# Redesigning a nanobody against an MmcQ/YjbR family protein

The starting design is a 123-residue nanobody with no well-defined predicted position on its target, an MmcQ/YjbR family DNA-binding protein from Vibrionaceae. All structures and outcomes here come from comparing computed models of the interface, with nothing measured.

Target: MCDEESRVIRNEYIDYLLAKPCCEDSFPFGPEAHVFKVFNKMFALIGYRNEQLSITLKAAPEDVTFLTEEFTSIERGYHMNKKHWITITPSSDITVSMIEAWIDDSYSLVTSKLTKLEKSQIKK

Starting nanobody: ELQLVESGGGLVQAGGSLTVSCAASGFLSLFRVMGWSRQAPGKERELVAMIRSGGSTEYADTVEGRFTISRDNAKNTLYLQMNSLKPEDTAMYYCVASFGFMAGFDLEDFKYWGQGTQVTVSG

This is the structural model for those sequences.
């Protein structure tokens, strides 16, 4: 087990999130809750639960059901609408590539509801 | 580590048929969207067929009606049945996959790629 590897992985998730077009980050609930938004709509939150890294992402209700049934380390959103959010505690059965794909999905889900003007500012 | 390995490529005469397969080293069911892309000599890669976990499929116009994508989760295998093959179908064929739910018919949505299997259509 390598705490240094966990710190590197957390920072890579932060970097991945910040690379999303028009992403803005903030800490509206204090330093333990790092929120990521696009045009003021949240699509990700990085935080800690029981001193473990947690990642909260938006998903369609059917995908929330699938993920929470398939992975014990994925729960319905902590402090969020439980139909539309999942909270992931990274574990050995969840790869970085899986989390990145679900970040992409959350971002796409949120940006799909933006105005035409806002969408035009998010290039392919 | 998840890996995609294609097989079944080869030489086939125009008008013939061929099936290519893709085996996953992990759980195929975790890929919400899978597909086949190809790269012909001197051409850019293009998505040929896509299948979602719910069974819905999409095809490039150039192959619709001739190619059929299918998946067998019990055998952990993705298939592409190619009928009425033409010389312009000659390409390296790649198995592609995404863990994401919102991948569209867009090659950039697929982060997992196999190493490819060559299909050559003569005549």
């Amino acid at each position: 087990m390598c705490d240094e590897e966990s710190r590197v992985i957390r920072n890579e998730y932060i970097d991945y999130l910040l690379a999303k077009p028009c992403c803005e980050d903030s800490f509206p609930f204090g330093p333990e809750a790092h929120v990521f938004k696009v045009f003021n709509k949240m699509f990700a939150l990085i935080g800690y639960r029981n001193e473990q890294l947690s990642i909260t992402l938006k998903a369609a209700p059917e995908d929330v059901t699938f993920l929470t049934e398939e992975f014990t380390s994925i729960e319905r959103g902590y402090h969020m609408n439980k139909k539309h959010w999942i909270t992931i505690t990274p574990s050995s059965d969840i790869t970085v590539s899986m989390i990145e794909a679900w970040i992409d999905d959350s971002y796409s889900l949120v940006t799909s509801k933006l105005t035409k003007l806002e969408k035009s500012q998010i290039k392919k | 580590e998840l890996q995609l390995v294609e097989s079944g490529g080869g030489l086939v005469q125009a008008g013939g048929s061929l099936t290519v397969s893709c085996a996953a080293s992990g759980f195929l069911s975790l890929f919400r969207v899978m597909g086949w892309s190809r790269q012909a000599p001197g051409k850019e890669r293009e998505l040929v067929a896509m299948i979602r976990s719910g069974g819905s499929t999409e095809y490039a116009d150039t192959v619709e009606g001739r190619f059929t994508i299918s998946r067998d989760n019990a055998k952990n295998t993705l298939y592409l049945q190619m009928n009425s093959l033409k010389p312009e179908d000659t390409a390296m064929y790649y198995c592609v996959a995404s863990f994401g739910f919102m991948a569209g018919f867009d090659l950039e949505d697929f982060k997992y790629w196999g190493q490819g299997t060559q299909v050559t259509v003569s005549g």

Residues are numbered sequentially along each chain, without an antibody numbering scheme. Each round modifies the best design so far, called the parent sequence.

## Round 1: S29R

Ser29 lies in the binder's CDR1 loop, with no contacts that can be assigned reliably. With S29R, predicted affinity for the target increases. Arg29 forms a salt bridge with target Glu70, suggesting that its long, positive side chain helps anchor the loop. This variant becomes the parent sequence.

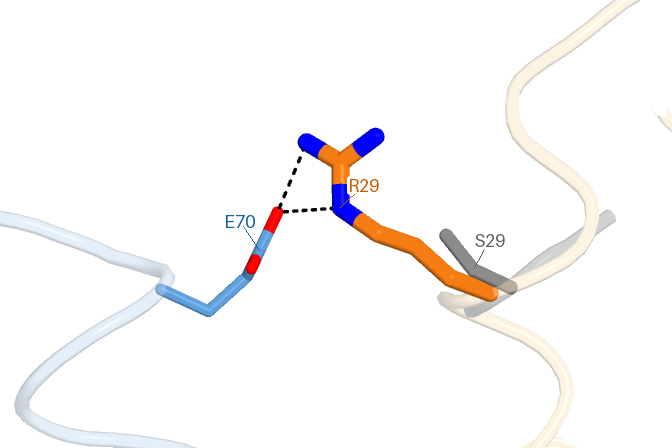
S29R beside target Glu70, with the old side chain gray, the new one orange and the target blue. These views use one predicted model apiece and draw its polar contacts as dashes; the discussion ignores those that don't recur across predictions.

## Round 2: D109S

Asp109, in the binder's CDR3 loop, has no consistent contact with the target. D109S is expected to leave the nanobody about as able to bind. Serine finds no partner either, so the lost charge probably matters little. The parent sequence stays.

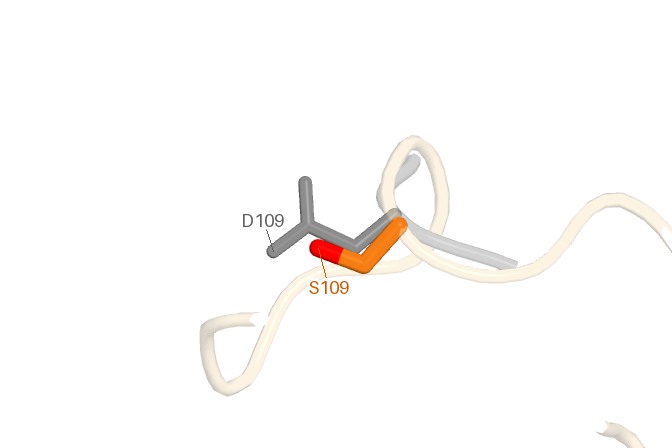
D109S, with no target residue close enough to draw.

## Round 3: L28F and V33A

Neither Leu28 nor Val33, both in CDR1, steadily touches the target. Predicted binding moves sharply upward, and both substitutions are kept.

The new residues also lack steady contacts. Elsewhere, binder Phe27 settles against target Met98, while binder Phe99 leaves target Ser97. A change in loop shape is plausible, but direct contacts explain neither the gain nor which substitution supplies it.

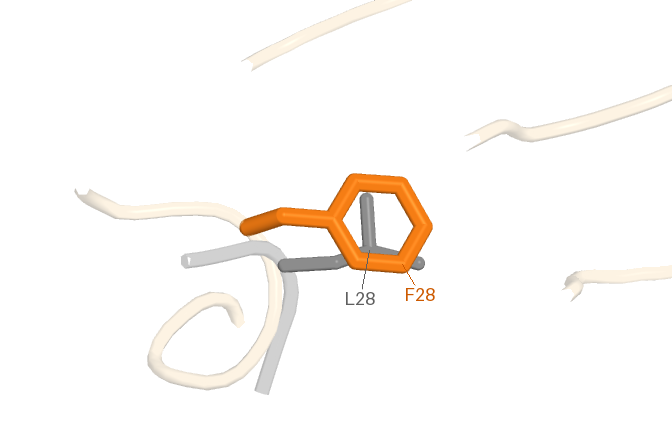
L28F, with no target residue within drawing range.

## Round 4: R32V and F101Y

Binder Arg32 rests against target Phe66. In CDR3, Phe101 nestles among target Asp63, Phe66, Leu67, Trp102 and Asp105, with a backbone hydrogen bond to Asp105. In modelled binding, the variant falls far short of the parent sequence and is dropped.

It has no reliable placement. Valine shortens the reach toward Phe66, and tyrosine adds a hydroxyl that may be awkward to bury, so either could be responsible.

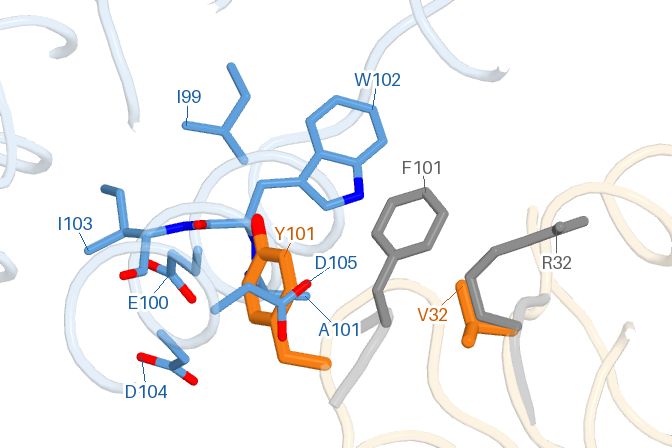
F101Y and R32V laid onto the parent's pose, beside target residues Ile99 through Asp105.

## Round 5: R29S and F99P

Binder Arg29 pairs with target Glu70, while binder Phe99 lies against target Met98 and makes a backbone hydrogen bond to target Trp102. Carrying both substitutions, the nanobody is predicted to bind far worse than the parent sequence, which stands.

Its position becomes uncertain. Serine cannot form the salt bridge, and proline removes an aromatic ring while restricting the backbone. Both may contribute.

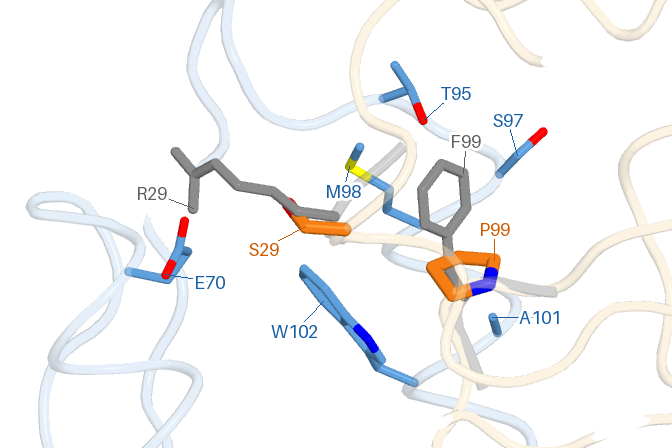
F99P and R29S with target residues including Glu70, Met98 and Trp102.

## Round 6: F28M and R29S

In CDR1, Phe28 has no steady partner, while Arg29 holds target Glu70. The variant's computed affinity drops steeply, and it is discarded.

Met28 makes no steady contact, Ser29 only grazes target Phe66, and binder Leu30 loses touch with Glu70. Losing the salt bridge is a likely cause, consistent with round 1, though F28M may share the blame.

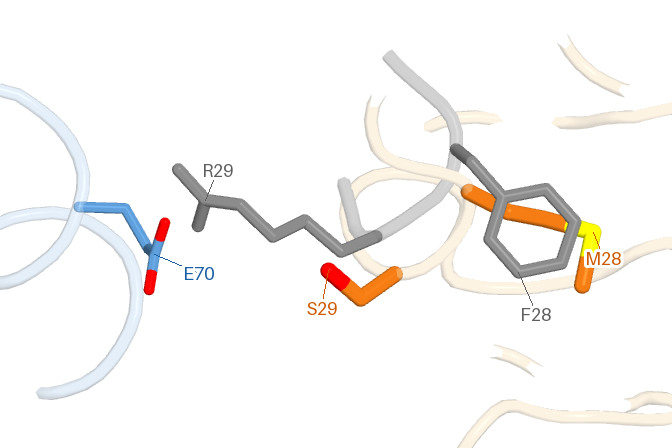
R29S and F28M with target Glu70.

## Round 7: F101K

Binder Phe101 sits against the target's hydrophobic Phe66, Leu67 and Trp102, flanked by acidic Asp63 and Asp105. F101K is expected to leave the nanobody far less able to bind, so phenylalanine stays.

No dependable pose emerges. This lone substitution suggests that the nearby acids cannot compensate for putting a flexible, charged chain where a hydrophobic ring fits.

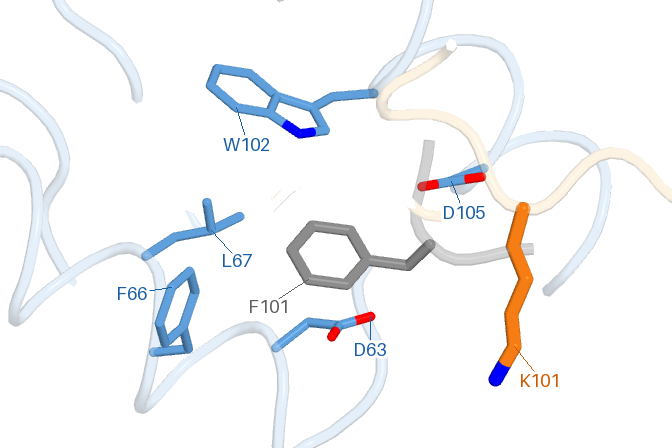
F101K among target Asp63, Phe66, Leu67, Trp102 and Asp105.

## Round 8: G100W and F101H

Binder Gly100 brushes target Ala101 and Asp105, next to the site that binder Phe101 fills. Predicted binding heads steeply downward, and neither substitution is kept.

The nanobody cannot be placed with confidence. Tryptophan may crowd the target helix, and the smaller, more polar histidine may replace phenylalanine poorly.

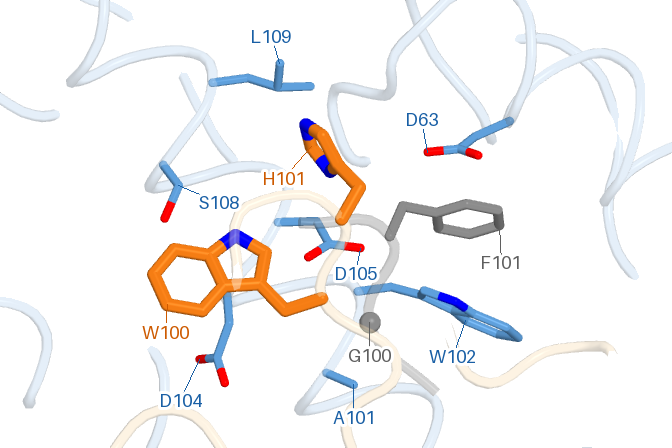
F101H and G100W with target residues including Asp63, Ala101, Trp102 and Asp105.

## Round 9: G100S and D109S

In CDR3, Gly100 only skims the target and Asp109 has no regular partner. The variant outperforms the parent sequence in predicted binding, and both substitutions carry forward.

Ser100 hydrogen bonds to target Asp105, while Ser109 remains unengaged. Binder Met102 gives up its backbone hydrogen bond to Asp105 and its contact with target Leu109. Since D109S alone changes little on an earlier parent, the gain probably comes from Ser100 offering a small hydroxyl donor to the carboxylate.

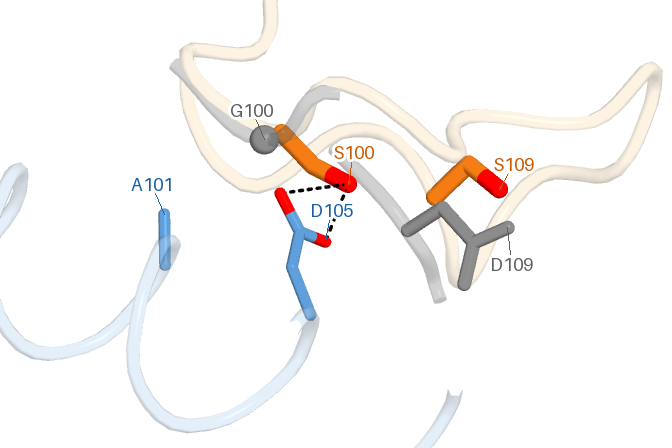
G100S and D109S with target Ala101 and Asp105.

## Round 10: L30F and Y112T

Leu30 in CDR1 touches target Phe71, and Tyr112 in CDR3 both leans on and hydrogen bonds to target Ser97. With these substitutions, the nanobody is predicted to bind better and becomes the parent sequence.

Phe30 spans target Glu70, Phe71 and Met98, whereas Thr112 has no lasting contact. The ring's broader packing plausibly outweighs the loss at Ser97, although neither substitution is tested alone.

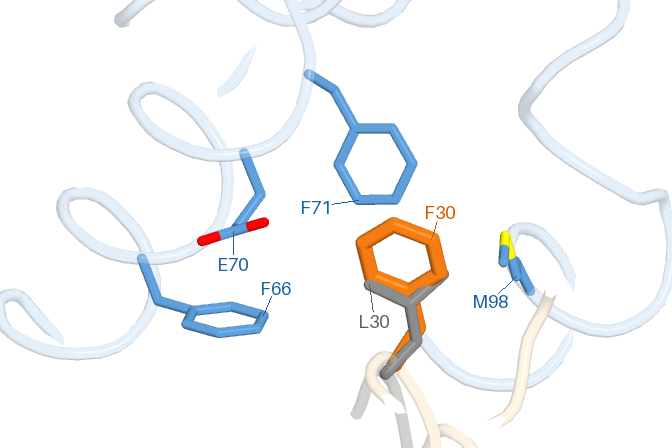
L30F with target Phe66, Glu70, Phe71 and Met98.

## Round 11: S100K and F101E

Binder Ser100 hydrogen bonds to target Asp105, and binder Phe101 covers the adjacent hydrophobic patch. Predicted affinity decreases greatly, leaving the parent sequence in place.

The variant has no trustworthy pose. Glutamate would bring negative charge near target Asp63 and Asp105, while lysine may be too long to mimic serine's bond.

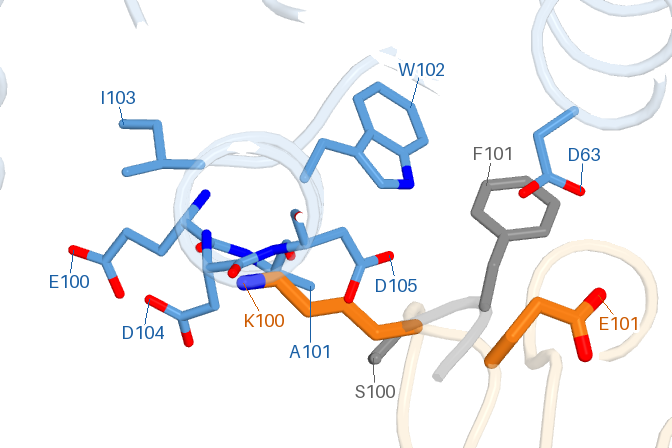
F101E and S100K laid onto the parent's pose, near target residues including Asp63, Trp102 and Asp105.

## Round 12: F30L and F99P

Binder Phe30 contacts target Glu70, Phe71 and Met98, while binder Phe99 now meets target Ser97 as well as Met98. The pair is expected to leave the nanobody much less able to bind, and is dropped.

Leu30 touches target Phe66 and Phe71. Pro99 touches target Met98 and Ala101 and preserves the backbone bond to target Trp102, but binder Phe27 loses target Thr95 and Met98. Thinner aromatic packing around Met98 may explain the decline.

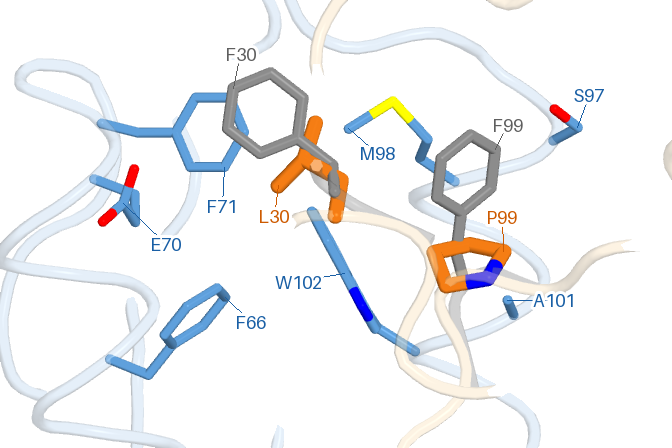
F99P and F30L with target residues including Phe66, Phe71, Met98 and Trp102.

## Round 13: F99S and F101I

These CDR3 rings cover neighboring target surfaces, Phe99 at Ser97 and Met98, and Phe101 around Phe66, Leu67 and Trp102. Modelled binding turns sharply downward, so the parent sequence remains.

No clear docking arrangement is found. Serine sheds most of a ring's surface, and branched isoleucine, though hydrophobic, may lack the flat shape its site favors.

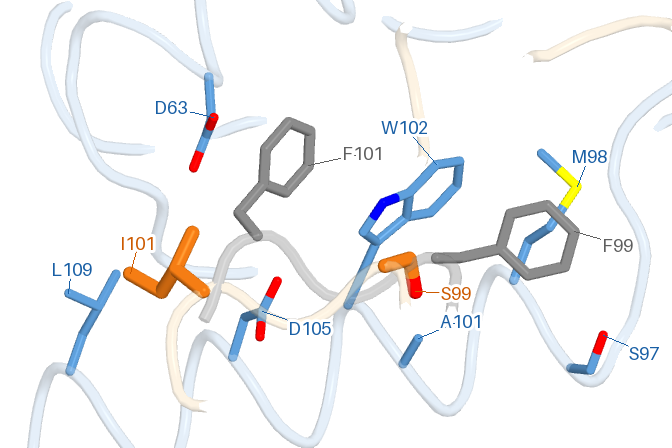
F101I and F99S with target residues including Asp63, Ser97, Met98 and Trp102.

## Round 14: F30P and F99W

Binder Phe30 and Phe99 share target Met98, with Phe30 also reaching target Glu70 and Phe71. The variant underperforms the parent sequence in predicted binding and is set aside.

Trp99 retains the old contacts and adds a hydrogen bond to target Ser97, but Pro30 has no steady partner. Binder Arg29 gains a hydrogen bond to the backbone of target Glu70, contact with Phe71 and a salt bridge to target Asp93, while binder Phe27 leaves target Thr95. Proline may reshape CDR1 at a cost these gains cannot cover.

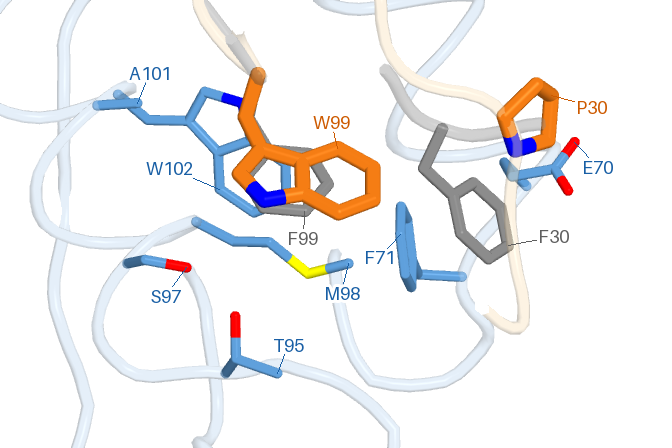
F99W and F30P with target residues including Glu70, Phe71, Ser97 and Met98.

## Round 15: F27N and F101K

Binder Phe27 lies on target Thr95 and Met98, and binder Phe101 occupies the patch around target Trp102. Carrying this pair, the nanobody is predicted to bind far worse than the parent sequence, which is retained.

Asn27 makes no stable contact. Lys101 forms a salt bridge with target Asp63 and lies against Asp105, keeping the backbone bond but abandoning the hydrophobic residues. Binder Arg32 switches from target Phe66 to a salt bridge with Asp63, binder Ser100 meets target Ala101, and binder Phe99 loses its bond to Trp102. The new charge pairs apparently cannot replace the lost packing.

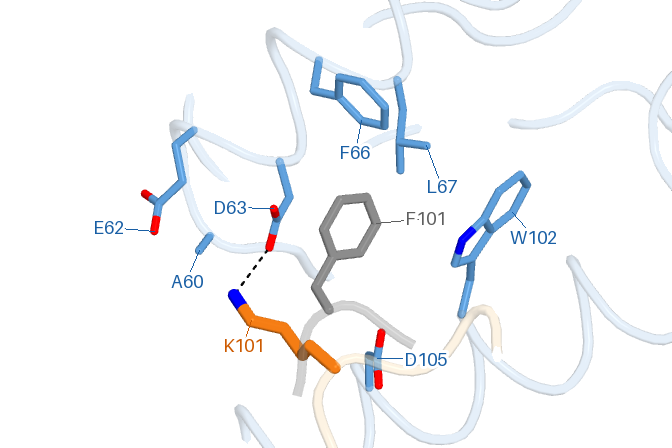
F101K with target residues including Asp63, Phe66, Leu67, Trp102 and Asp105.

## What this target wants

The best design comes from round 10 and carries L28F, S29R, L30F, V33A, G100S, D109S and Y112T. It is predicted to bind far better than the start, with a confidently modelled interface.

Final nanobody: ELQLVESGGGLVQAGGSLTVSCAASGFFRFFRAMGWSRQAPGKERELVAMIRSGGSTEYADTVEGRFTISRDNAKNTLYLQMNSLKPEDTAMYYCVASFSFMAGFDLESFKTWGQGTQVTVSG

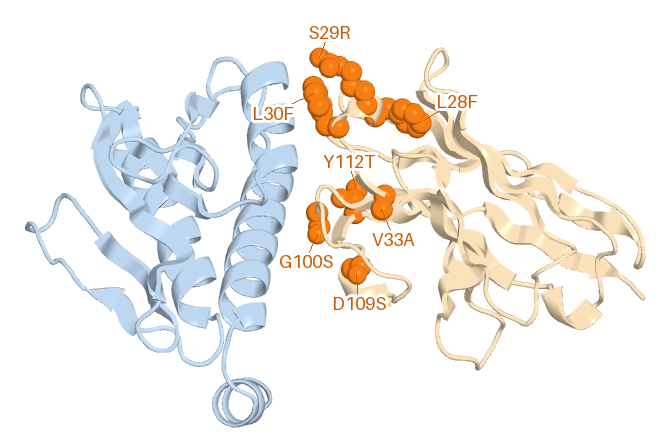
The final complex, with the target pale blue, the binder pale orange and side chains that differ from the start as orange spheres.

The predictions favor aromatic packing on a largely helical surface, with polar partners for the surrounding acids. In CDR3, that means Phe101 against target Phe66, Leu67 and Trp102, Phe99 against target Ser97 and Met98, and a small hydrogen bond donor at position 100 for target Asp105. Binder Met102 adds contact with target Asp105, Ser108 and Leu109.

In CDR1, they favor Arg29 for target Glu70, and rings at positions 27 and 30 around target Met98, with Arg32 resting on target Phe66. Binder Phe28 and Ala33 are worth keeping together, although their benefit appears indirect.

The clearest thing to avoid is charge at binder position 101, where every variant replacing phenylalanine fares far worse. The predictions also discourage serine at binder position 29, proline at 30 or 99 and bulky residues at 100, though the evidence on proline and bulk comes only from paired substitutions.